# A phenylalanine loop and its surroundings: what a three-dimensional groove asks of a small binder

An exposed phenylalanine in a loop is the most distinctive feature of this site. It belongs to NADH dehydrogenase [ubiquinone] 1 alpha subcomplex assembly factor 3 from Methyloversatilis; the sequence shown may be one domain of the protein. The binder is a minibinder of 89 residues. Structures and binding outcomes alike are computed here, not measured.

Target sequence: MRGRKAGQKPVAGSAQRPLDSPDRTTVKLHQNPRPTTYLVTGFGDGYLQIGDRQLTRTVVLGPGLLREDWGAGSIDQLSAADFAQLTALDAQILLLGTGPTQQFPHPSLLRPLIDAGIGVEVMDTLAAARTYNILVAEGRAVAAALILPEAAPSA

Starting binder sequence: MSEEEEKRKAREVLKRIKAFKLYLEYGEEMGLDSDVVRRLIKQVVGHEGFKELRKIYEEILDKEITPEVYEELFRKLDKLREKYEEKLR

This is the structural model for those sequences.
């Protein structure tokens, strides 16, 4: 019975203006802060971009974690103890980026991870960074050790 | 097809053969369970089309890796290595 009053405007009642400023000021009090998620946002000659940071040395990423104090500029400089530290990352999968090219580590280096039931995937560092972002977006419990060769020392 | 491409591929295959042998030697020396050895070797053969290496890997999917199986694998890898080393001469 009521159609008479409303001019038959096309849903004009909904000011289809996107909502709008008020929604942007609304605080969602029931959301817990999320852990910081580190994603690789860029990759260039000798560096990784992670968020607004440009990193030129080997880095470890994991759930809520960025470490700059792990590892070395090449696989040849790592020990099984270095890899054993990564078992503490609470990840089901470790992506190992071995630098500009895929390099197969000595299997003794992988044992701490294998024995802890952590899946290991070995690839070049760019591939590992890309795969890390994908798996994080899928909600997987993943960590990445992204080896960057150090630049030659200045004279 | 080009000589450069063929040699580049041969170097890649030889790198993987070297890693395959290293991982088998380690697994044999340490007495690892066959499924641990397979997980290590899988990293070497990867998912990409190194068809000959994948065929060798597939021989151990269904069986315990006994000393006799290790010896057979090393023999096959050595033969494959010789094949690809010839491509670099």

The phenylalanine is Phe104 of the target. Around it lie the rest of the loop, from Gln102 to His106, a helical stretch from Pro107 to Asp115, and a strand from Val120 to Val122. The starting binder covers this surface with two helices. From helix 1, Arg16 and Ala19 contact Phe104, while Leu22, Tyr23 and Tyr26 cover the prolines and the start of the target's helix. From helix 2, Leu40 meets Pro107, Gln43 hydrogen-bonds to the backbone of Val120, and Val44 reaches Phe104 from the other side. Leu32, in the loop between the helices, rests against Arg111 of the target.

## Helix 1, from the Gln102 loop to Arg111

The binder bearing leucine in place of Arg16 is predicted to underperform the working design, which here is the starting binder. Arg16 sits on helix 1, where it hydrogen-bonds to the target's Gln102 and lies against Phe104. Leucine keeps the contact with Phe104 but loses the hydrogen bond. A likely reason is that its hydrocarbon side chain has nothing to offer a polar glutamine. Arg16 is retained.

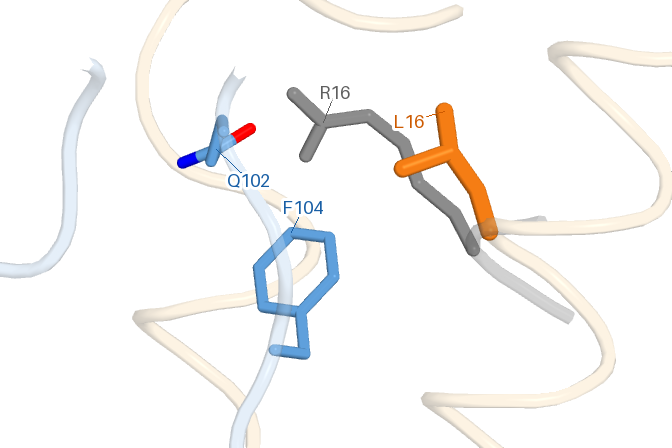
Close-up of leucine in place of Arg16, with the old side chain in gray, the new one in orange, and the target's Gln102 and Phe104 in blue. Dashes in these pictures mark polar contacts in a single prediction; the discussion ignores those that don't recur across predictions.

The affinity of the mutant with phenylalanine in place of Met30 is estimated to be close to that of the working design. Met30 lies near the end of helix 1 and only grazes the target's Arg111. The larger phenylalanine makes no lasting contact with the target at all. The position probably contributes little, so a change of side chain has little to act on. Met30 stays.

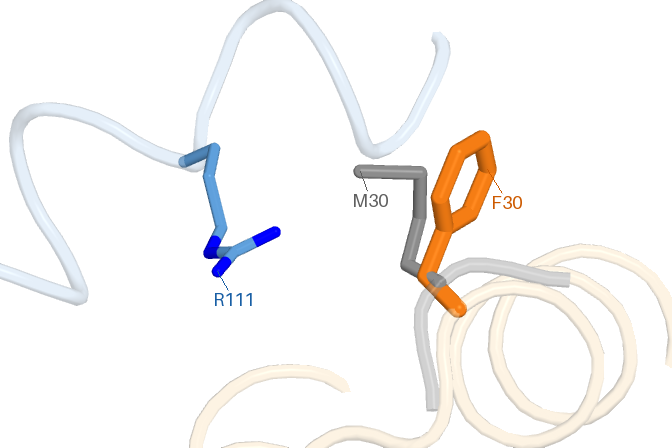
Close-up of phenylalanine in place of Met30, near the target's Arg111.

Putting glutamine in place of Lys15 should make binding tighter, according to the prediction. Lys15, on helix 1, hydrogen-bonds to the backbone of Gln102. Glutamine keeps that bond, adds one to Gln102 itself, and also lies against Phe104. Elsewhere on helix 1, the binder's Glu12 gains a hydrogen bond to Gln102. An uncharged amide, able both to donate and to accept hydrogen bonds, plausibly suits the target's own glutamine better than a lysine does. The change is carried forward, and the working design now has Gln15.

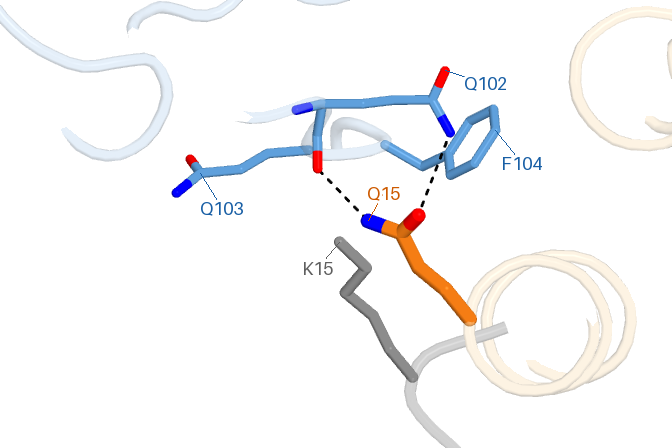
Close-up of glutamine in place of Lys15, with the target's Gln102, Gln103 and Phe104.

## The interhelical loop and the Val120 strand

A change is made to the working design: isoleucine in place of Leu32. The predicted outcome for binding is a decline. This residue sits in the loop between the binder's helices, and both the leucine and the isoleucine touch Arg111 only lightly. The one recorded loss is at a distance, where Glu12 no longer hydrogen-bonds to Gln102. The local contacts therefore do not explain the result. Leu32 is kept.

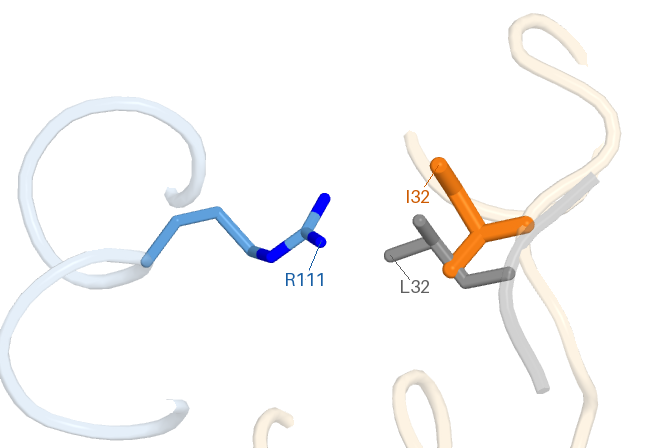
Close-up of isoleucine in place of Leu32, near the target's Arg111.

The binder bearing isoleucine in place of Gln43 is predicted to outperform the working design. Gln43 is on helix 2, where it lies against Ile114 and Val120 and hydrogen-bonds to the backbone of Val120. Isoleucine gives up that bond, keeps both contacts, and adds one with Leu110. The three target residues are all nonpolar, so a hydrocarbon side chain may fit them better than an amide, enough to outweigh the lost bond. The change is carried forward, and the working design now has Gln15 and Ile43.

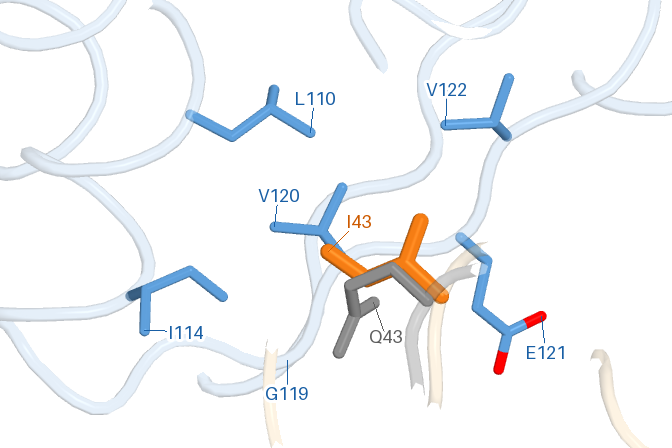
Close-up of isoleucine in place of Gln43, with the target's Leu110, Ile114 and Val120 among the residues drawn.

## The proline surface, the strand side and Arg111

The affinity of the mutant with lysine in place of Tyr23 is estimated to be far lower than that of the working design. Tyr23 sits mid-helix 1. Its side chain hydrogen-bonds to the backbone of Pro105, and its ring covers Pro105, Pro107 and Leu110. With lysine, the prediction no longer settles on a reliable bound arrangement, so there are no new contacts to compare. The inference is that a charged, flexible chain cannot replace an aromatic ring on this largely nonpolar surface. Tyr23 remains.

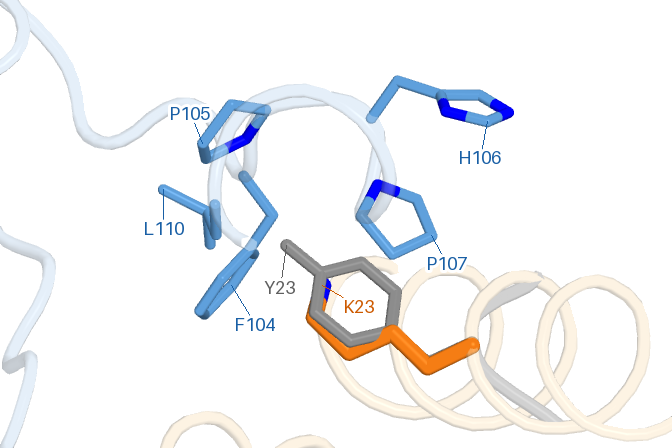
Close-up of lysine in place of Tyr23, laid onto the earlier design's pose, with the target's Pro105, Pro107 and Leu110 among the residues drawn.

Putting valine in place of Ile43 should make binding no different, by the same kind of prediction. Valine still meets Leu110 and Val120 but loses Ile114, as might be expected of a slightly smaller side chain. The loss does not register in the predicted outcome, and Ile43 stays.

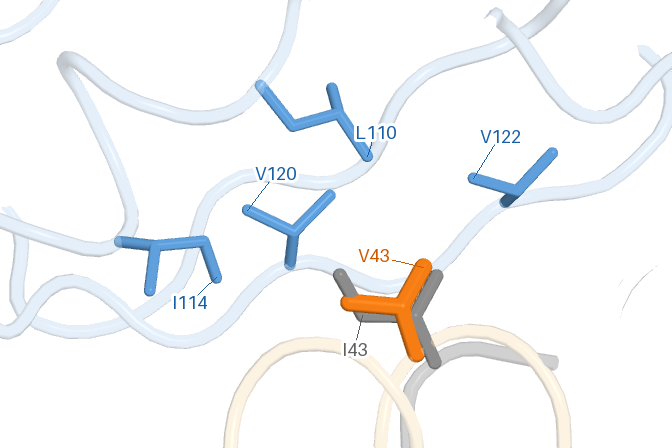
Close-up of valine in place of Ile43, with the target's Leu110, Ile114 and Val120 among the residues drawn.

A change is made at the interhelical loop: tyrosine in place of Leu32. The predicted outcome for binding is no real change. Tyrosine keeps the contact with Arg111 that leucine makes in this working design. Around it, Leu40 gains contact with Leu110, while Leu22 loses His106 and Tyr26 loses Arg111. These gains and losses may roughly cancel. Leu32 stays.

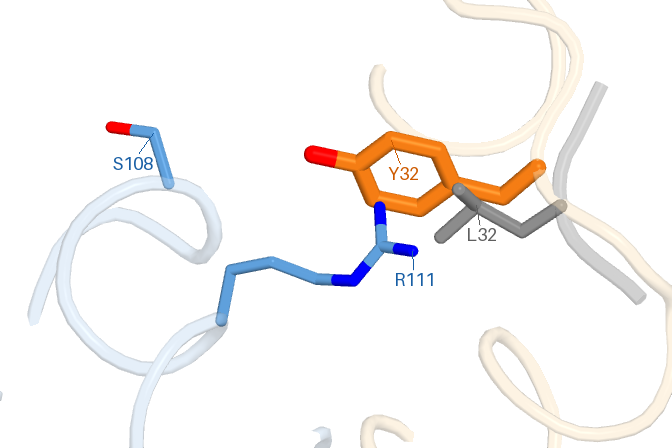
Close-up of tyrosine in place of Leu32, with the target's Ser108 and Arg111.

The binder bearing threonine in place of Ile43 is predicted to perform like the working design. Threonine is smaller and more polar than isoleucine, and it keeps only the contact with Val120, losing Leu110 and Ile114. That the prediction holds steady suggests that broad hydrocarbon contact is not the whole reason isoleucine improved on glutamine here. Ile43 stays.

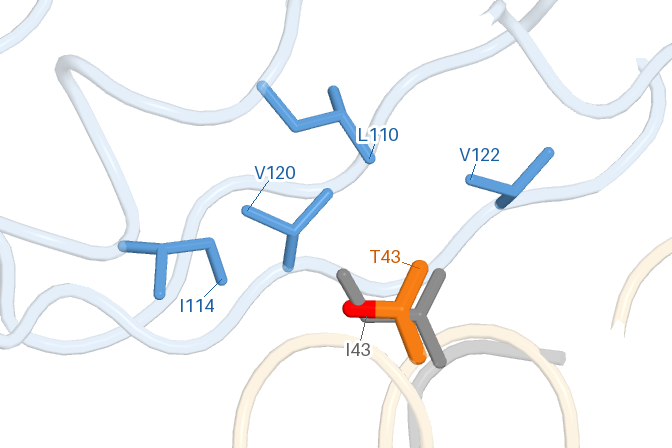
Close-up of threonine in place of Ile43, with the target's Leu110, Ile114 and Val120 among the residues drawn.

## Helix 2 and Tyr26 over the target's helix

The affinity of the mutant with glutamate in place of Arg39 is estimated to be close to that of the working design. Arg39, on helix 2, lies against Ile114, and glutamate does the same. Nearby, Leu40 loses its contact with Ile114, and His47 no longer lies against Glu121. Because Ile114 is uncharged, reversing the charge beside it may matter little. Arg39 stays.

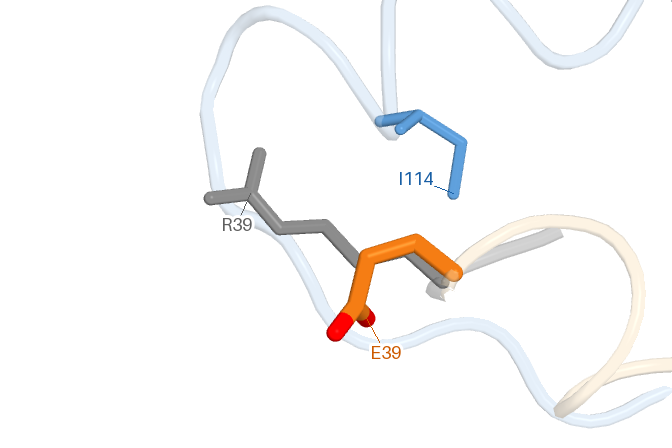
Close-up of glutamate in place of Arg39, with the target's Ile114.

Putting tryptophan in place of Tyr26 should make binding no different, the prediction suggests. Tyr26, on helix 1, touches His106, Pro107, Ser108 and Arg111, and tryptophan touches the same four. Both are large aromatics, which probably explains why one can stand in for the other. Tyr26 stays.

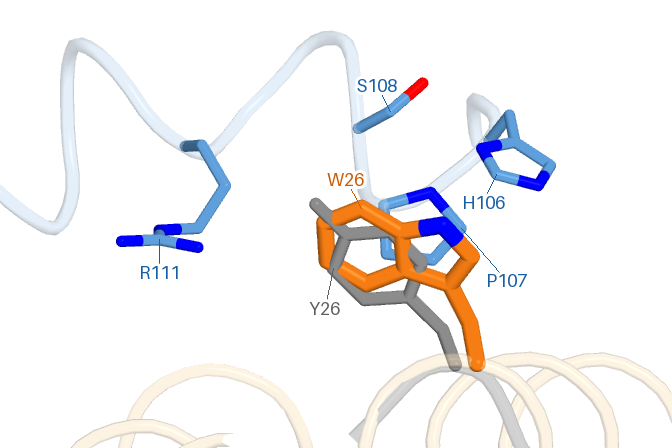
Close-up of tryptophan in place of Tyr26, with the target's His106, Pro107, Ser108 and Arg111.

A change is made on helix 2: phenylalanine in place of Leu40. The predicted outcome for binding is again no real change. Leu40 meets Pro107 and Ile114. The bulkier phenylalanine keeps both and adds Leu110 and Arg111, but the binder's Tyr26 and Val36 each lose their contact with Arg111. The new ring may simply take over surface that its neighbours covered. Leu40 stays.

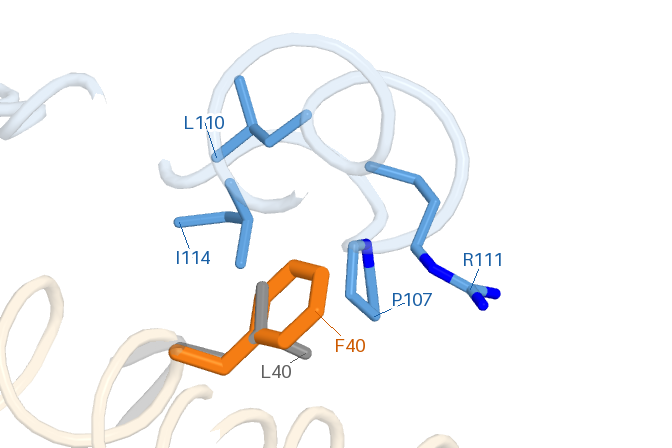
Close-up of phenylalanine in place of Leu40, with the target's Pro107, Leu110, Arg111 and Ile114.

The binder bearing glutamine in place of Val36 is predicted to perform like the working design. Val36, on helix 2, lies against Arg111. Glutamine gives up that contact and hydrogen-bonds to Asp115 instead. One modest interaction appears to be exchanged for another. Val36 stays.

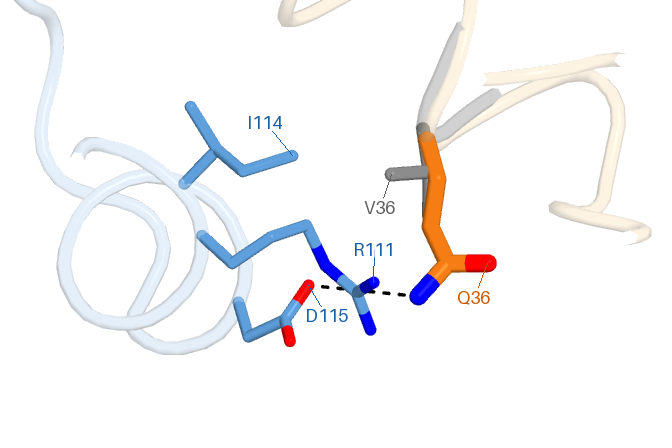
Close-up of glutamine in place of Val36, with the target's Arg111, Ile114 and Asp115.

The affinity of the mutant with alanine in place of Leu40 is estimated to be close to that of the working design. Alanine is much smaller. It loses Pro107 and only skims Ile114. Val36 also loses Arg111, Arg39 loses Ile114, and His47 no longer lies against Glu121. So many lost contacts would suggest weaker binding, and the contacts do not explain why the prediction holds. Leu40 stays.

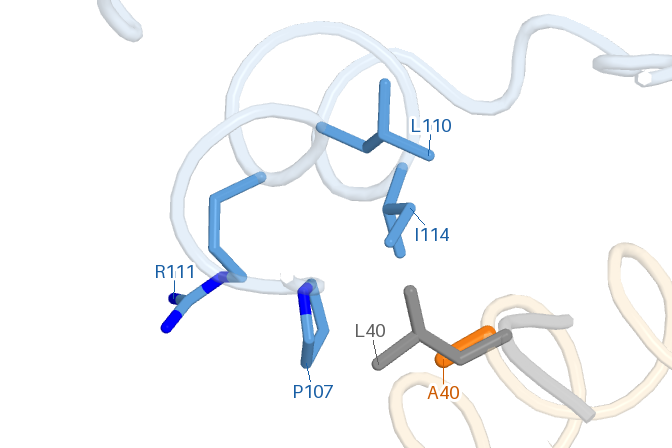
Close-up of alanine in place of Leu40, with the target's Pro107, Leu110, Arg111 and Ile114.

## Pro105 and Arg111 revisited

Putting arginine in place of Tyr23 should make binding far weaker, according to the prediction. The tyrosine's hydrogen bond to the backbone of Pro105 and its cover over Pro105, Pro107 and Leu110 are at stake, and once more no dependable bound arrangement emerges. As with lysine, a long cationic chain seems unable to do the work of the aromatic ring. Tyr23 stays.

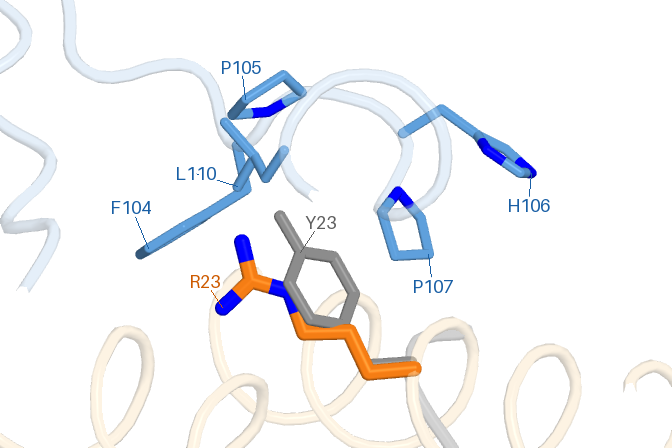
Close-up of arginine in place of Tyr23, laid onto the earlier design's pose, with the target's Pro105, Pro107 and Leu110 among the residues drawn.

A change is made to the working design: isoleucine in place of Leu32, now alongside Ile43. The predicted outcome for binding is no real change. Leucine rests against Arg111 here, whereas isoleucine only brushes it. The same change was predicted to be harmful before Ile43 was present, so its effect depends on the background, in a way the contacts do not explain. Leu32 stays.

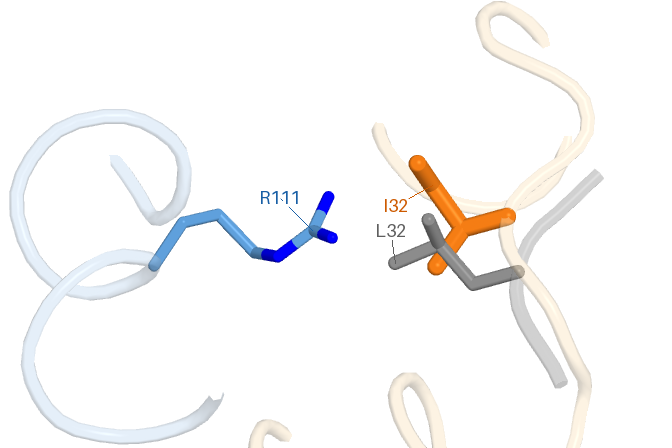
Close-up of isoleucine in place of Leu32 in the design with Ile43, near the target's Arg111.

## The complete interface

The best design overall carries two changes from the start, glutamine in place of Lys15 and isoleucine in place of Gln43. It is predicted to bind far better than the starting binder, and its modelled interface is confident.

Final binder sequence: MSEEEEKRKAREVLQRIKAFKLYLEYGEEMGLDSDVVRRLIKIVVGHEGFKELRKIYEEILDKEITPEVYEELFRKLDKLREKYEEKLR

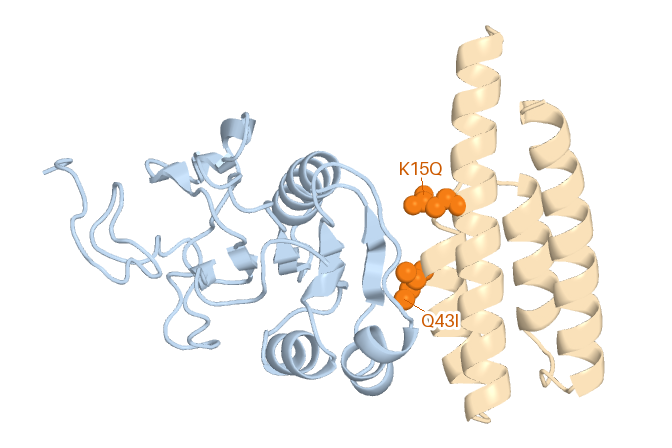
The whole final complex, with the target in pale blue, the binder in pale orange, and the side chains that differ from the start as orange spheres.

## What this target wants from a binder

The predictions favor an aromatic residue at position 23 above all, set against Pro105, Pro107 and Leu110. Lysine and arginine are the side chains to avoid there; other aromatics remain untried. Beside the Gln102 loop, they favor glutamine at position 15, which can hydrogen-bond to Gln102 and also touch Phe104. Arginine is favored over leucine at position 16, though that comparison was made before Gln15 was present, and in the final model Arg16 contacts only Phe104.

Facing Leu110, Ile114 and Val120, position 43 favors isoleucine over glutamine. Valine and threonine are predicted to do about as well as isoleucine, so a compact side chain may be enough.

Other positions look forgiving. Position 26 accepts either tyrosine or tryptophan, position 40 accepts alanine, leucine or phenylalanine, and positions 36 and 39 tolerate a change of polarity or charge. Leucine is a safe choice at position 32, since isoleucine was predicted to be harmful in one background and neutral in another. Position 30 appears to offer little to gain. Contacts alone are an imperfect guide: several mutants lose some of them with no predicted cost.